# Mutating a nanobody against a Chloroflexota DUF433 protein

The target is a DUF433 domain-containing protein from Chloroflexota, possibly shown here as a single domain. Its binding site is a partly greasy, partly charged helical surface bordered by loops.

Target sequence: MLKQFKPSDLVVEVVNGEPYKYYPLGEHVVMAPGVCGGRPTFKYTRLEVEIVLVDLKAGYSIDDVIVDFQRSNLTKEAVQEAIDLAQEAFLTSSKSALPAAV

Starting nanobody: EVQLVESGGGVVQPGGSLRLSCAASGSTFSILVNAWYRQAPGKQRELVALILVSGRTNSADSVKGRFTISRVNAKDTVYLQMNSLRPEDTALYYCYMLKTADGYEYDYWGQGTLVTVSS

Here is the predicted structure of the unmutated complex.
Amino acid sequence: MLKQFKPSDLVVEVVNGEPYKYYPLGEHVVMAPGVCGGRPTFKYTRLEVEIVLVDLKAGYSIDDVIVDFQRSNLTKEAVQEAIDLAQEAFLTSSKSALPAAV
Amino acid sequence: EVQLVESGGGVVQPGGSLRLSCAASGSTFSILVNAWYRQAPGKQRELVALILVSGRTNSADSVKGRFTISRVNAKDTVYLQMNSLRPEDTALYYCYMLKTADGYEYDYWGQGTLVTVSS
Repeated sequence: MLKQFKPSDLVVEVVNGEPYKYYPLGEHVVMAPGVCGGRPTFKYTRLEVEIVLVDLKAGYSIDDVIVDFQRSNLTKEAVQEAIDLAQEAFLTSSKSALPAAV
Repeated sequence: EVQLVESGGGVVQPGGSLRLSCAASGSTFSILVNAWYRQAPGKQRELVALILVSGRTNSADSVKGRFTISRVNAKDTVYLQMNSLRPEDTALYYCYMLKTADGYEYDYWGQGTLVTVSS
């Protein structure tokens, strides 16, 4: 389960003279209203995290992913953060899957 | 300015085949990702298949072995070959392109082409 944001969590930066508004999931992964429907993207890009995770699930290395997305300035740290967020979401959600009073 | 023109949708019987195509016009931007997504009534849009700048392809587990994405760069056109179609493949299929120019990224969506699989 992803972090639940409040409106006050919105960050606004100026990027290339234009406002860039986002909710940070981490240092590298954001949910930016108006970018890809607000779905998780890598900060300052329109690259959805899903596209990268699908490539990793297919058995490709982080280095392979970075080669394909060099033009997005995708870094190993950003990809690792996406993996960590997916792991955290799964583990957090699973804590409530057991019946009560186990 | 950039338009994606999808075609190839239609009605087909289970076990049949269709080939979707999506041609981009009005863009000289570099391609990063081509993909097909689909959305069935009452469901969320899901990634079906993608092809990366390297030519590497990936597809959803539900369509693996049945759907193949391909691209002809000279035509700025992406295809989805859909074989062994099942009723659960019924959906509106969307072409997606992520492109880059001058340090900026641009995503483009087609209007969607309907695929109906029924006997």

The target's helices present hydrophobic Ile51, Val54 and Phe69, acidic Asp55 and Asp68, and basic Lys57 and Arg71. Its loops add Asn16, Thr45, Arg46, Leu47 and Tyr60. Numbering is sequential along each chain, with no antibody scheme, and all mutations are in the nanobody.

Every structure and binding outcome here is computed, and nothing is measured. Each variant is built on and compared with the current lead, initially the starting nanobody.

## 1. Leu32Ile

Leu32, in CDR1, rests against target Arg71. The variant comes out ahead in the prediction and becomes the current lead. Ile32 meets target Phe69 instead, while the binder's Ile31 backbone and Val53 take up Arg71. Some contacts with target Glu50 and Ile51 disappear, but the branched side chain may seat CDR1 better.

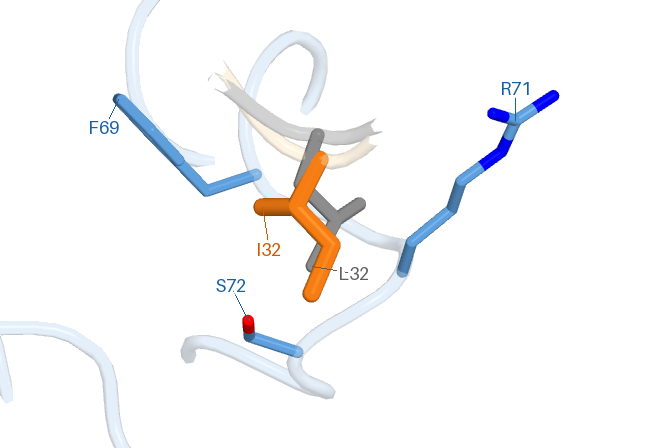
Leu32Ile beside Phe69, Arg71 and Ser72, with the old side chain gray, the new one orange and target residues blue. In every panel, a dashed line is a polar contact in that particular model; a bond that most other predictions lack is treated as absent in the text.

## 2. Asn58Leu + Tyr104Ile + Glu105Asp

Asn58, in CDR2, hydrogen-bonds to the backbone of target Val54. In CDR3, Tyr104 grazes target Asn16, and Glu105 hydrogen-bonds to target Ser72 and the Arg46 backbone. Predicted binding is about unchanged, so the lead stands. Leu58 lies against target Val54, Asp55 and Tyr60, while the shorter Asp105 keeps Arg46 but loses Ser72. Gains and losses may cancel.

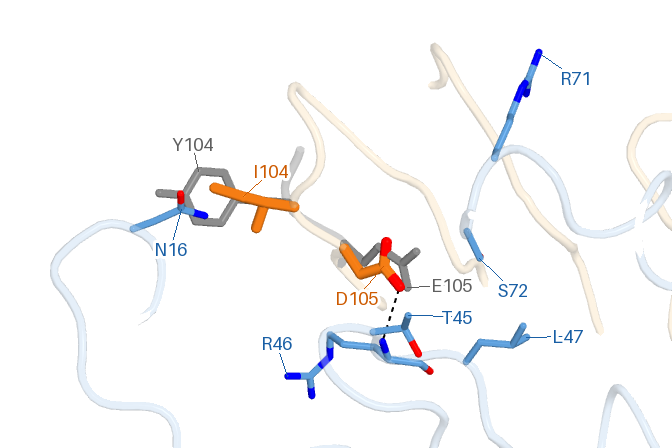
Glu105Asp and Tyr104Ile near target Asn16, Arg46 and Ser72.

## 3. Asn58Leu + Lys99Met

Asn58 bonds to the target's Val54 backbone, and Lys99, in CDR3, has no steady partner. The prediction is a tie, and neither mutation is kept. Leu58 touches target Val54 and Asp55, while Met99 finds no lasting contact. Trading that hydrogen bond for packing seems roughly even.

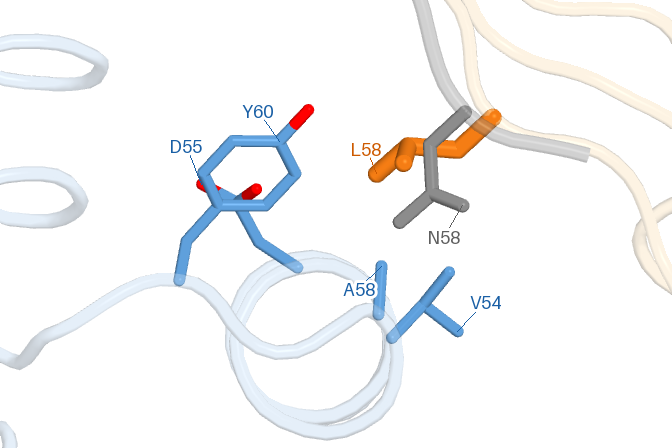
Asn58Leu among target Val54, Asp55, Ala58 and Tyr60.

## 4. Val33Tyr + Asn58Leu

Val33, in CDR1, contacts target Phe69, and Asn58 holds its bond to target Val54. This pair is expected to enhance affinity and becomes the current lead. Tyr33 reaches target Ile51, and Leu58 covers Val54, Asp55 and Tyr60. Earlier Leu58 variants only tied, which points toward the ring burying hydrophobic surface, though neither mutation is tested alone.

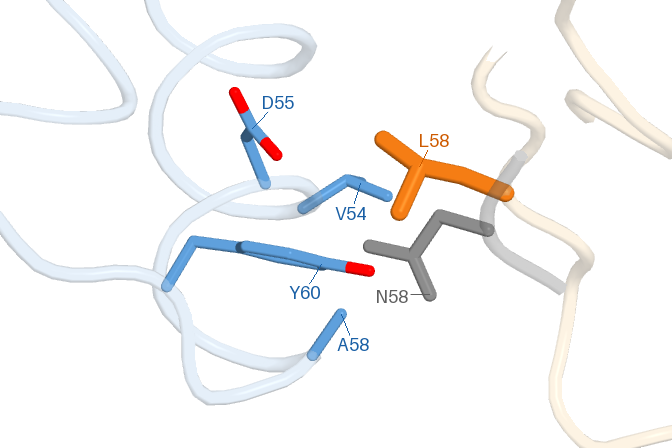
Asn58Leu with target Val54, Asp55, Ala58 and Tyr60.

## 5. Tyr33Ile + Arg56Ile + Asp102Val

Tyr33 leans on target Ile51, and Arg56, in CDR2, forms salt bridges with target Asp55 and Asp68. Asp102, in CDR3, makes no steady contact. The variant falls far behind in the prediction and is dropped. No reliable pose emerges. Stripping the acidic patch of its positive partner is a plausible cause, but the other mutations may contribute.

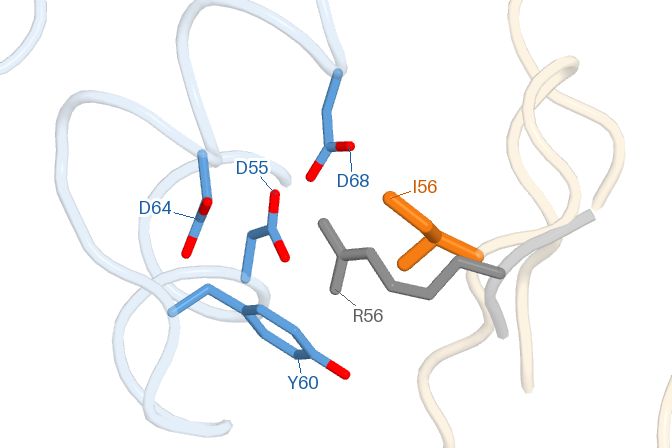
Arg56Ile laid onto the earlier design's pose, near target Asp55, Tyr60, Asp64 and Asp68.

## 6. Ile31Val + Leu52Arg

The Ile31 backbone bonds to target Arg71, and Leu52, in CDR2, nestles against target Asp68 and Phe69. The mutations are predicted to diminish binding and are discarded. Val31 keeps the bond. Arg52 pairs with target Asp55 and Asp68, while binder Arg56 trades Asp55 for Asp64. The arginines may be competing for one acidic patch.

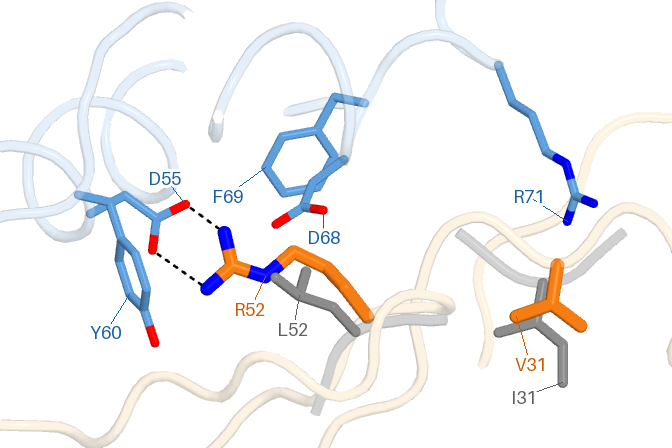
Leu52Arg and Ile31Val near target Asp55, Asp68, Phe69 and Arg71.

## 7. Val53Pro + Leu98Ala

Val53, in CDR2, touches target Arg71, and Leu98, in CDR3, lies across target Arg46 and Leu47. Affinity is expected to drop, so the lead is retained. Pro53 preserves its contact, but Ala98 only brushes Arg46. New hydrogen bonds elsewhere apparently fail to make up for the lost hydrophobic bulk.

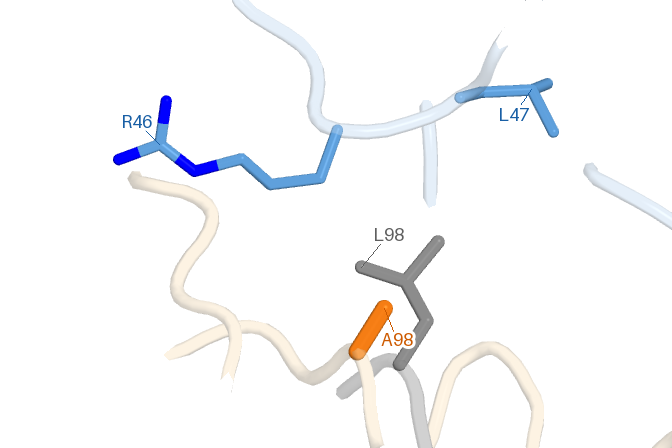
Leu98Ala beside target Arg46 and Leu47.

## 8. Leu58Glu + Glu105Asn

Leu58 covers target Val54, Asp55 and Tyr60, and Glu105 bonds to target Ser72 and the Arg46 backbone. The variant comes out behind in the prediction and is set aside. Glu58 loses Asp55 and Tyr60, perhaps repelled by the aspartate. Asn105 keeps the backbone bond but gives up Ser72 and a negative charge.

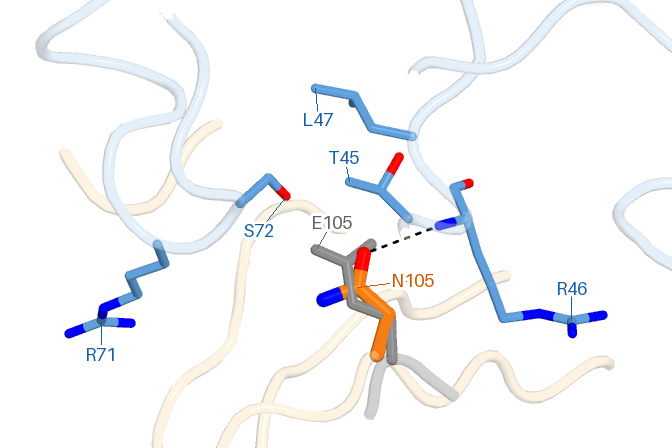
Glu105Asn near target Thr45, Arg46 and Ser72.

## 9. Leu58Met + Tyr96Phe

Leu58 sits on the same target patch, while Tyr96, in CDR3, skims target Arg46. Predicted affinity holds level, and the lead stays. Met58 contacts target Val54, Asp55 and Ala58, and Phe96 has no steady partner. Another nonpolar chain seems to serve at position 58.

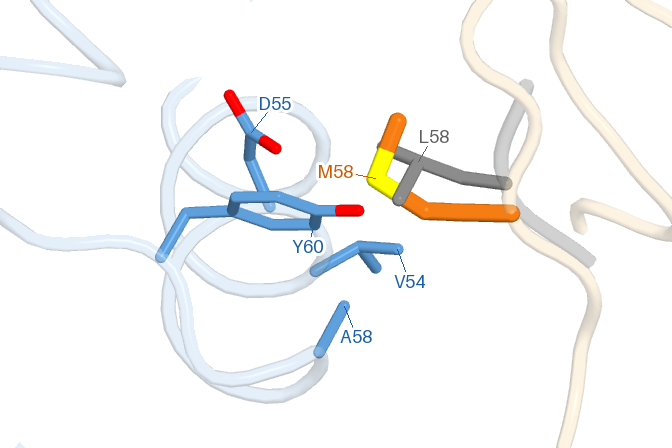
Leu58Met among target Val54, Asp55, Ala58 and Tyr60.

## 10. Arg56Lys + Tyr104Ile + Glu105Asp

Arg56 bridges target Asp55 and Asp68 and bonds to Tyr60. Tyr104 now bonds to the target's Asn16 backbone, and Glu105 to its Ser72 and Arg46. Together, the mutations are predicted to boost binding, giving a new lead. Lys56 keeps the salt bridges and fits against Tyr60 and Asp68. Ile104 loses the Asn16 bond, and Asp105 loses Ser72. Both appeared in a tied variant, so a snugger lysine is a tentative explanation.

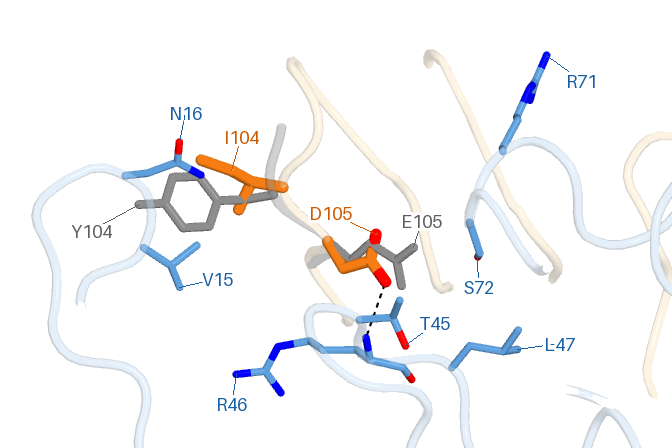
Glu105Asp and Tyr104Ile with target Val15, Asn16, Arg46 and Ser72.

## 11. Leu52Gln + Leu58Glu

Leu52 contacts target Asp68 and Phe69, and Leu58 contacts target Val54, Asp55 and Tyr60. The pair is expected to reduce affinity sharply and is not kept. The complex cannot be placed with confidence. Polar replacements probably weaken both hydrophobic contacts, and Glu58 again brings negative charge toward target Asp55.

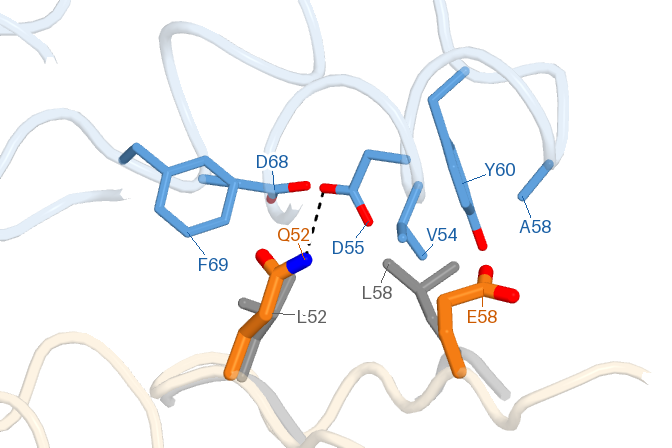
Leu58Glu and Leu52Gln near target Val54, Asp55, Tyr60, Asp68 and Phe69.

## 12. Asp107Gly

Asp107, in CDR3, forms a salt bridge with target Arg46. In the prediction, this variant trails far behind the lead, which stands. Gly107 hardly reaches Arg46, and binder Asp105 also loses its hold there. The aspartate likely positions the arginine for its neighbor, and glycine may loosen the loop too.

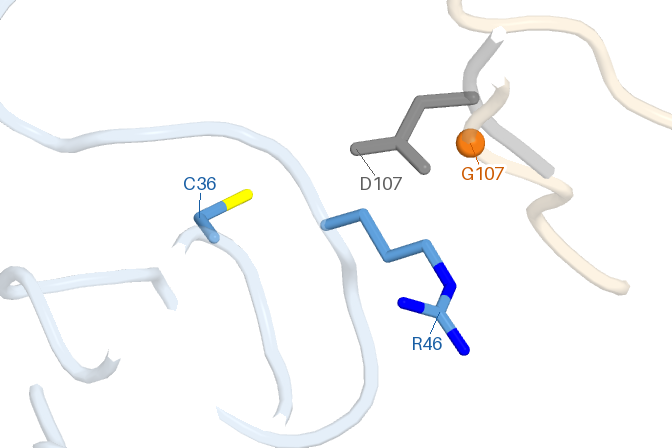
Asp107Gly near target Cys36 and Arg46.

## 13. Tyr33Val + Val53Pro + Asp105Glu

Tyr33 meets target Ile51, Val53 now only grazes target Arg71, and Asp105 bonds to the target's Arg46 backbone. The prediction shows no real change, so nothing carries forward. Val33 makes only glancing contacts, but Pro53 settles against Arg71 and Glu105 regains target Ser72. These shifts may offset one another.

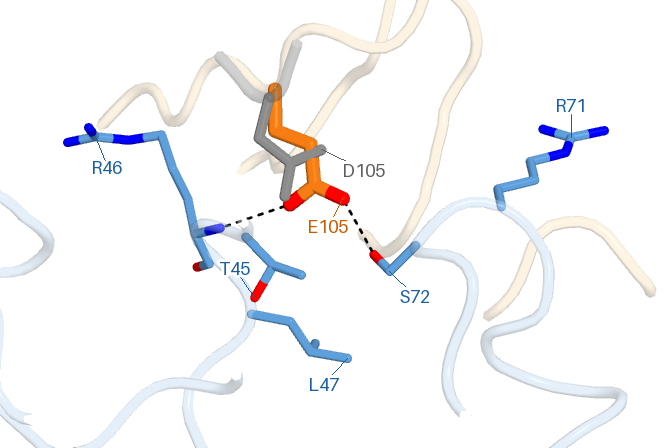
Asp105Glu near target Thr45, Arg46 and Ser72.

## 14. Ser30Leu + Val53Pro

Ser30, in CDR1, and Val53 both lie at the fringe of target Arg71. The variant comes out ahead in the prediction and takes over as the current lead. Leu30 stays peripheral, while Pro53 presses against the arginine. Proline may stiffen CDR2 usefully, but its earlier variants did not gain, and Leu30 could contribute.

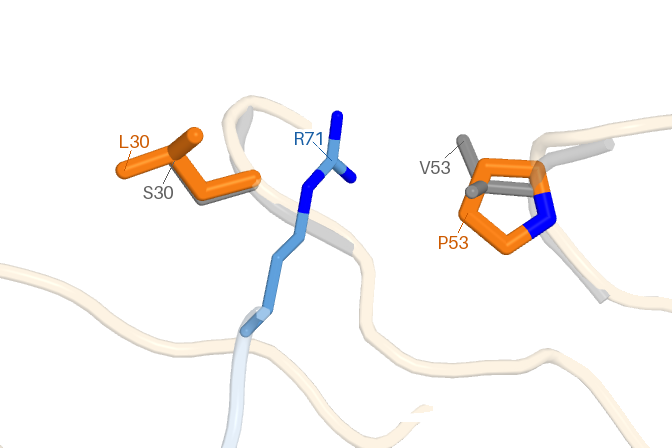
Val53Pro and Ser30Leu beside target Arg71.

## 15. Tyr33Trp

Tyr33 rests on target Ile51. The mutation is predicted to diminish binding greatly and is dropped. Trp33 touches both Ile51 and Phe69, yet binder Leu47 loses target Val54 and binder Leu58 loses target Tyr60. The larger ring may wedge the surfaces apart.

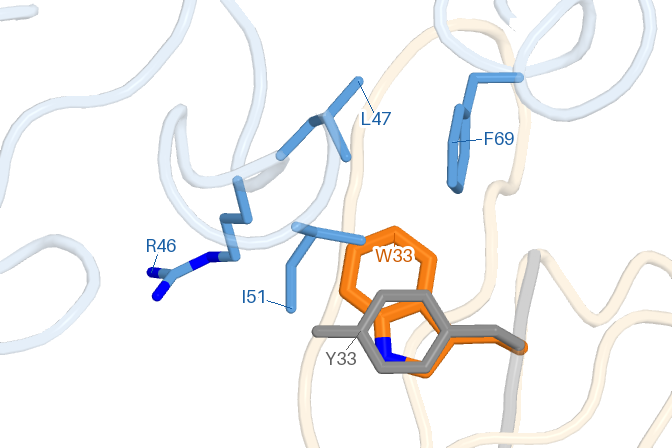
Tyr33Trp among target Arg46, Leu47, Ile51 and Phe69.

## 16. Leu50Ile + Ile104Val

Leu50, in CDR2, contacts target Ile51, and Ile104 brushes target Asn16. Expected affinity is much the same, leaving the lead in place. Both replacements reproduce those contacts, and binder Tyr33 adds target Leu47. These positions appear to tolerate similar aliphatic chains.

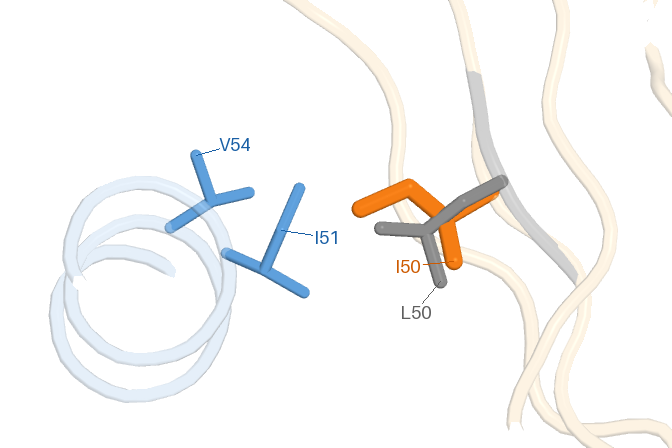
Leu50Ile beside target Ile51 and Val54.

## 17. Pro53Leu

Pro53 sits against target Arg71. This mutation is expected to reduce affinity and is not adopted. Leu53 scarcely touches the arginine, although binder Leu30 now does. Proline's compact, rigid ring probably suits this spot better.

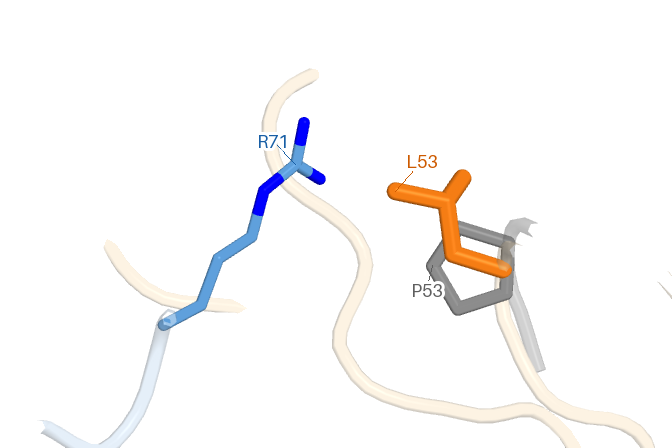
Pro53Leu beside target Arg71.

## The best design

Variant 14 is the overall best, far ahead of the start in the prediction and with a confidently modelled interface. It carries Ser30Leu + Leu32Ile + Val33Tyr + Val53Pro + Arg56Lys + Asn58Leu + Tyr104Ile + Glu105Asp.

Final nanobody: EVQLVESGGGVVQPGGSLRLSCAASGSTFLIIYNAWYRQAPGKQRELVALILPSGKTLSADSVKGRFTISRVNAKDTVYLQMNSLRPEDTALYYCYMLKTADGIDYDYWGQGTLVTVSS

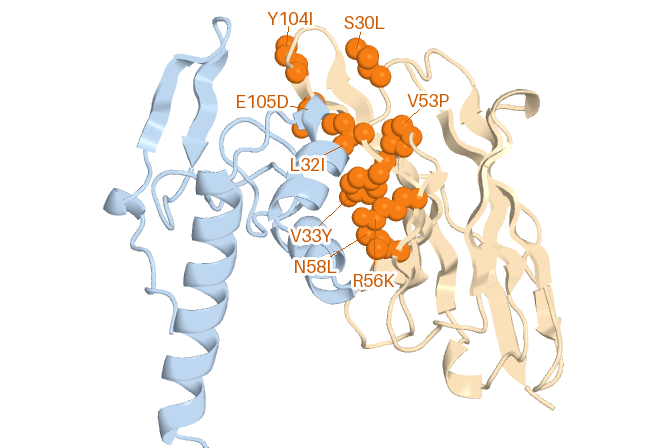
The final complex, with the target pale blue, the binder pale orange and side chains that differ from the start as orange spheres.

## What this target wants from a binder

The predictions favor a hydrophobic center with matched charges around it. Binder Ile32 and Leu52 cover target Phe69, Tyr33 and Leu50 cover target Ile51, and Leu58 or Met58 covers target Val54, as does framework Leu47. Binder Leu98 lies over target Arg46 and Leu47, while Pro53 and the Ile31 backbone hold target Arg71.

For charge, they favor lysine at binder position 56, facing target Asp55 and Asp68, and aspartate at 107, facing target Arg46, supported by an acidic residue at 105. Framework Asp61 pairs with target Lys57 throughout the start and final models, but is never varied. Binder position 104 appears permissive.

Single mutations argue against tryptophan at 33, glycine at 107 and leucine at 53. Combined mutations suggest, less firmly, avoiding polar or charged residues at 52, glutamate at 58, alanine at 98 and loss of the positive charge at 56.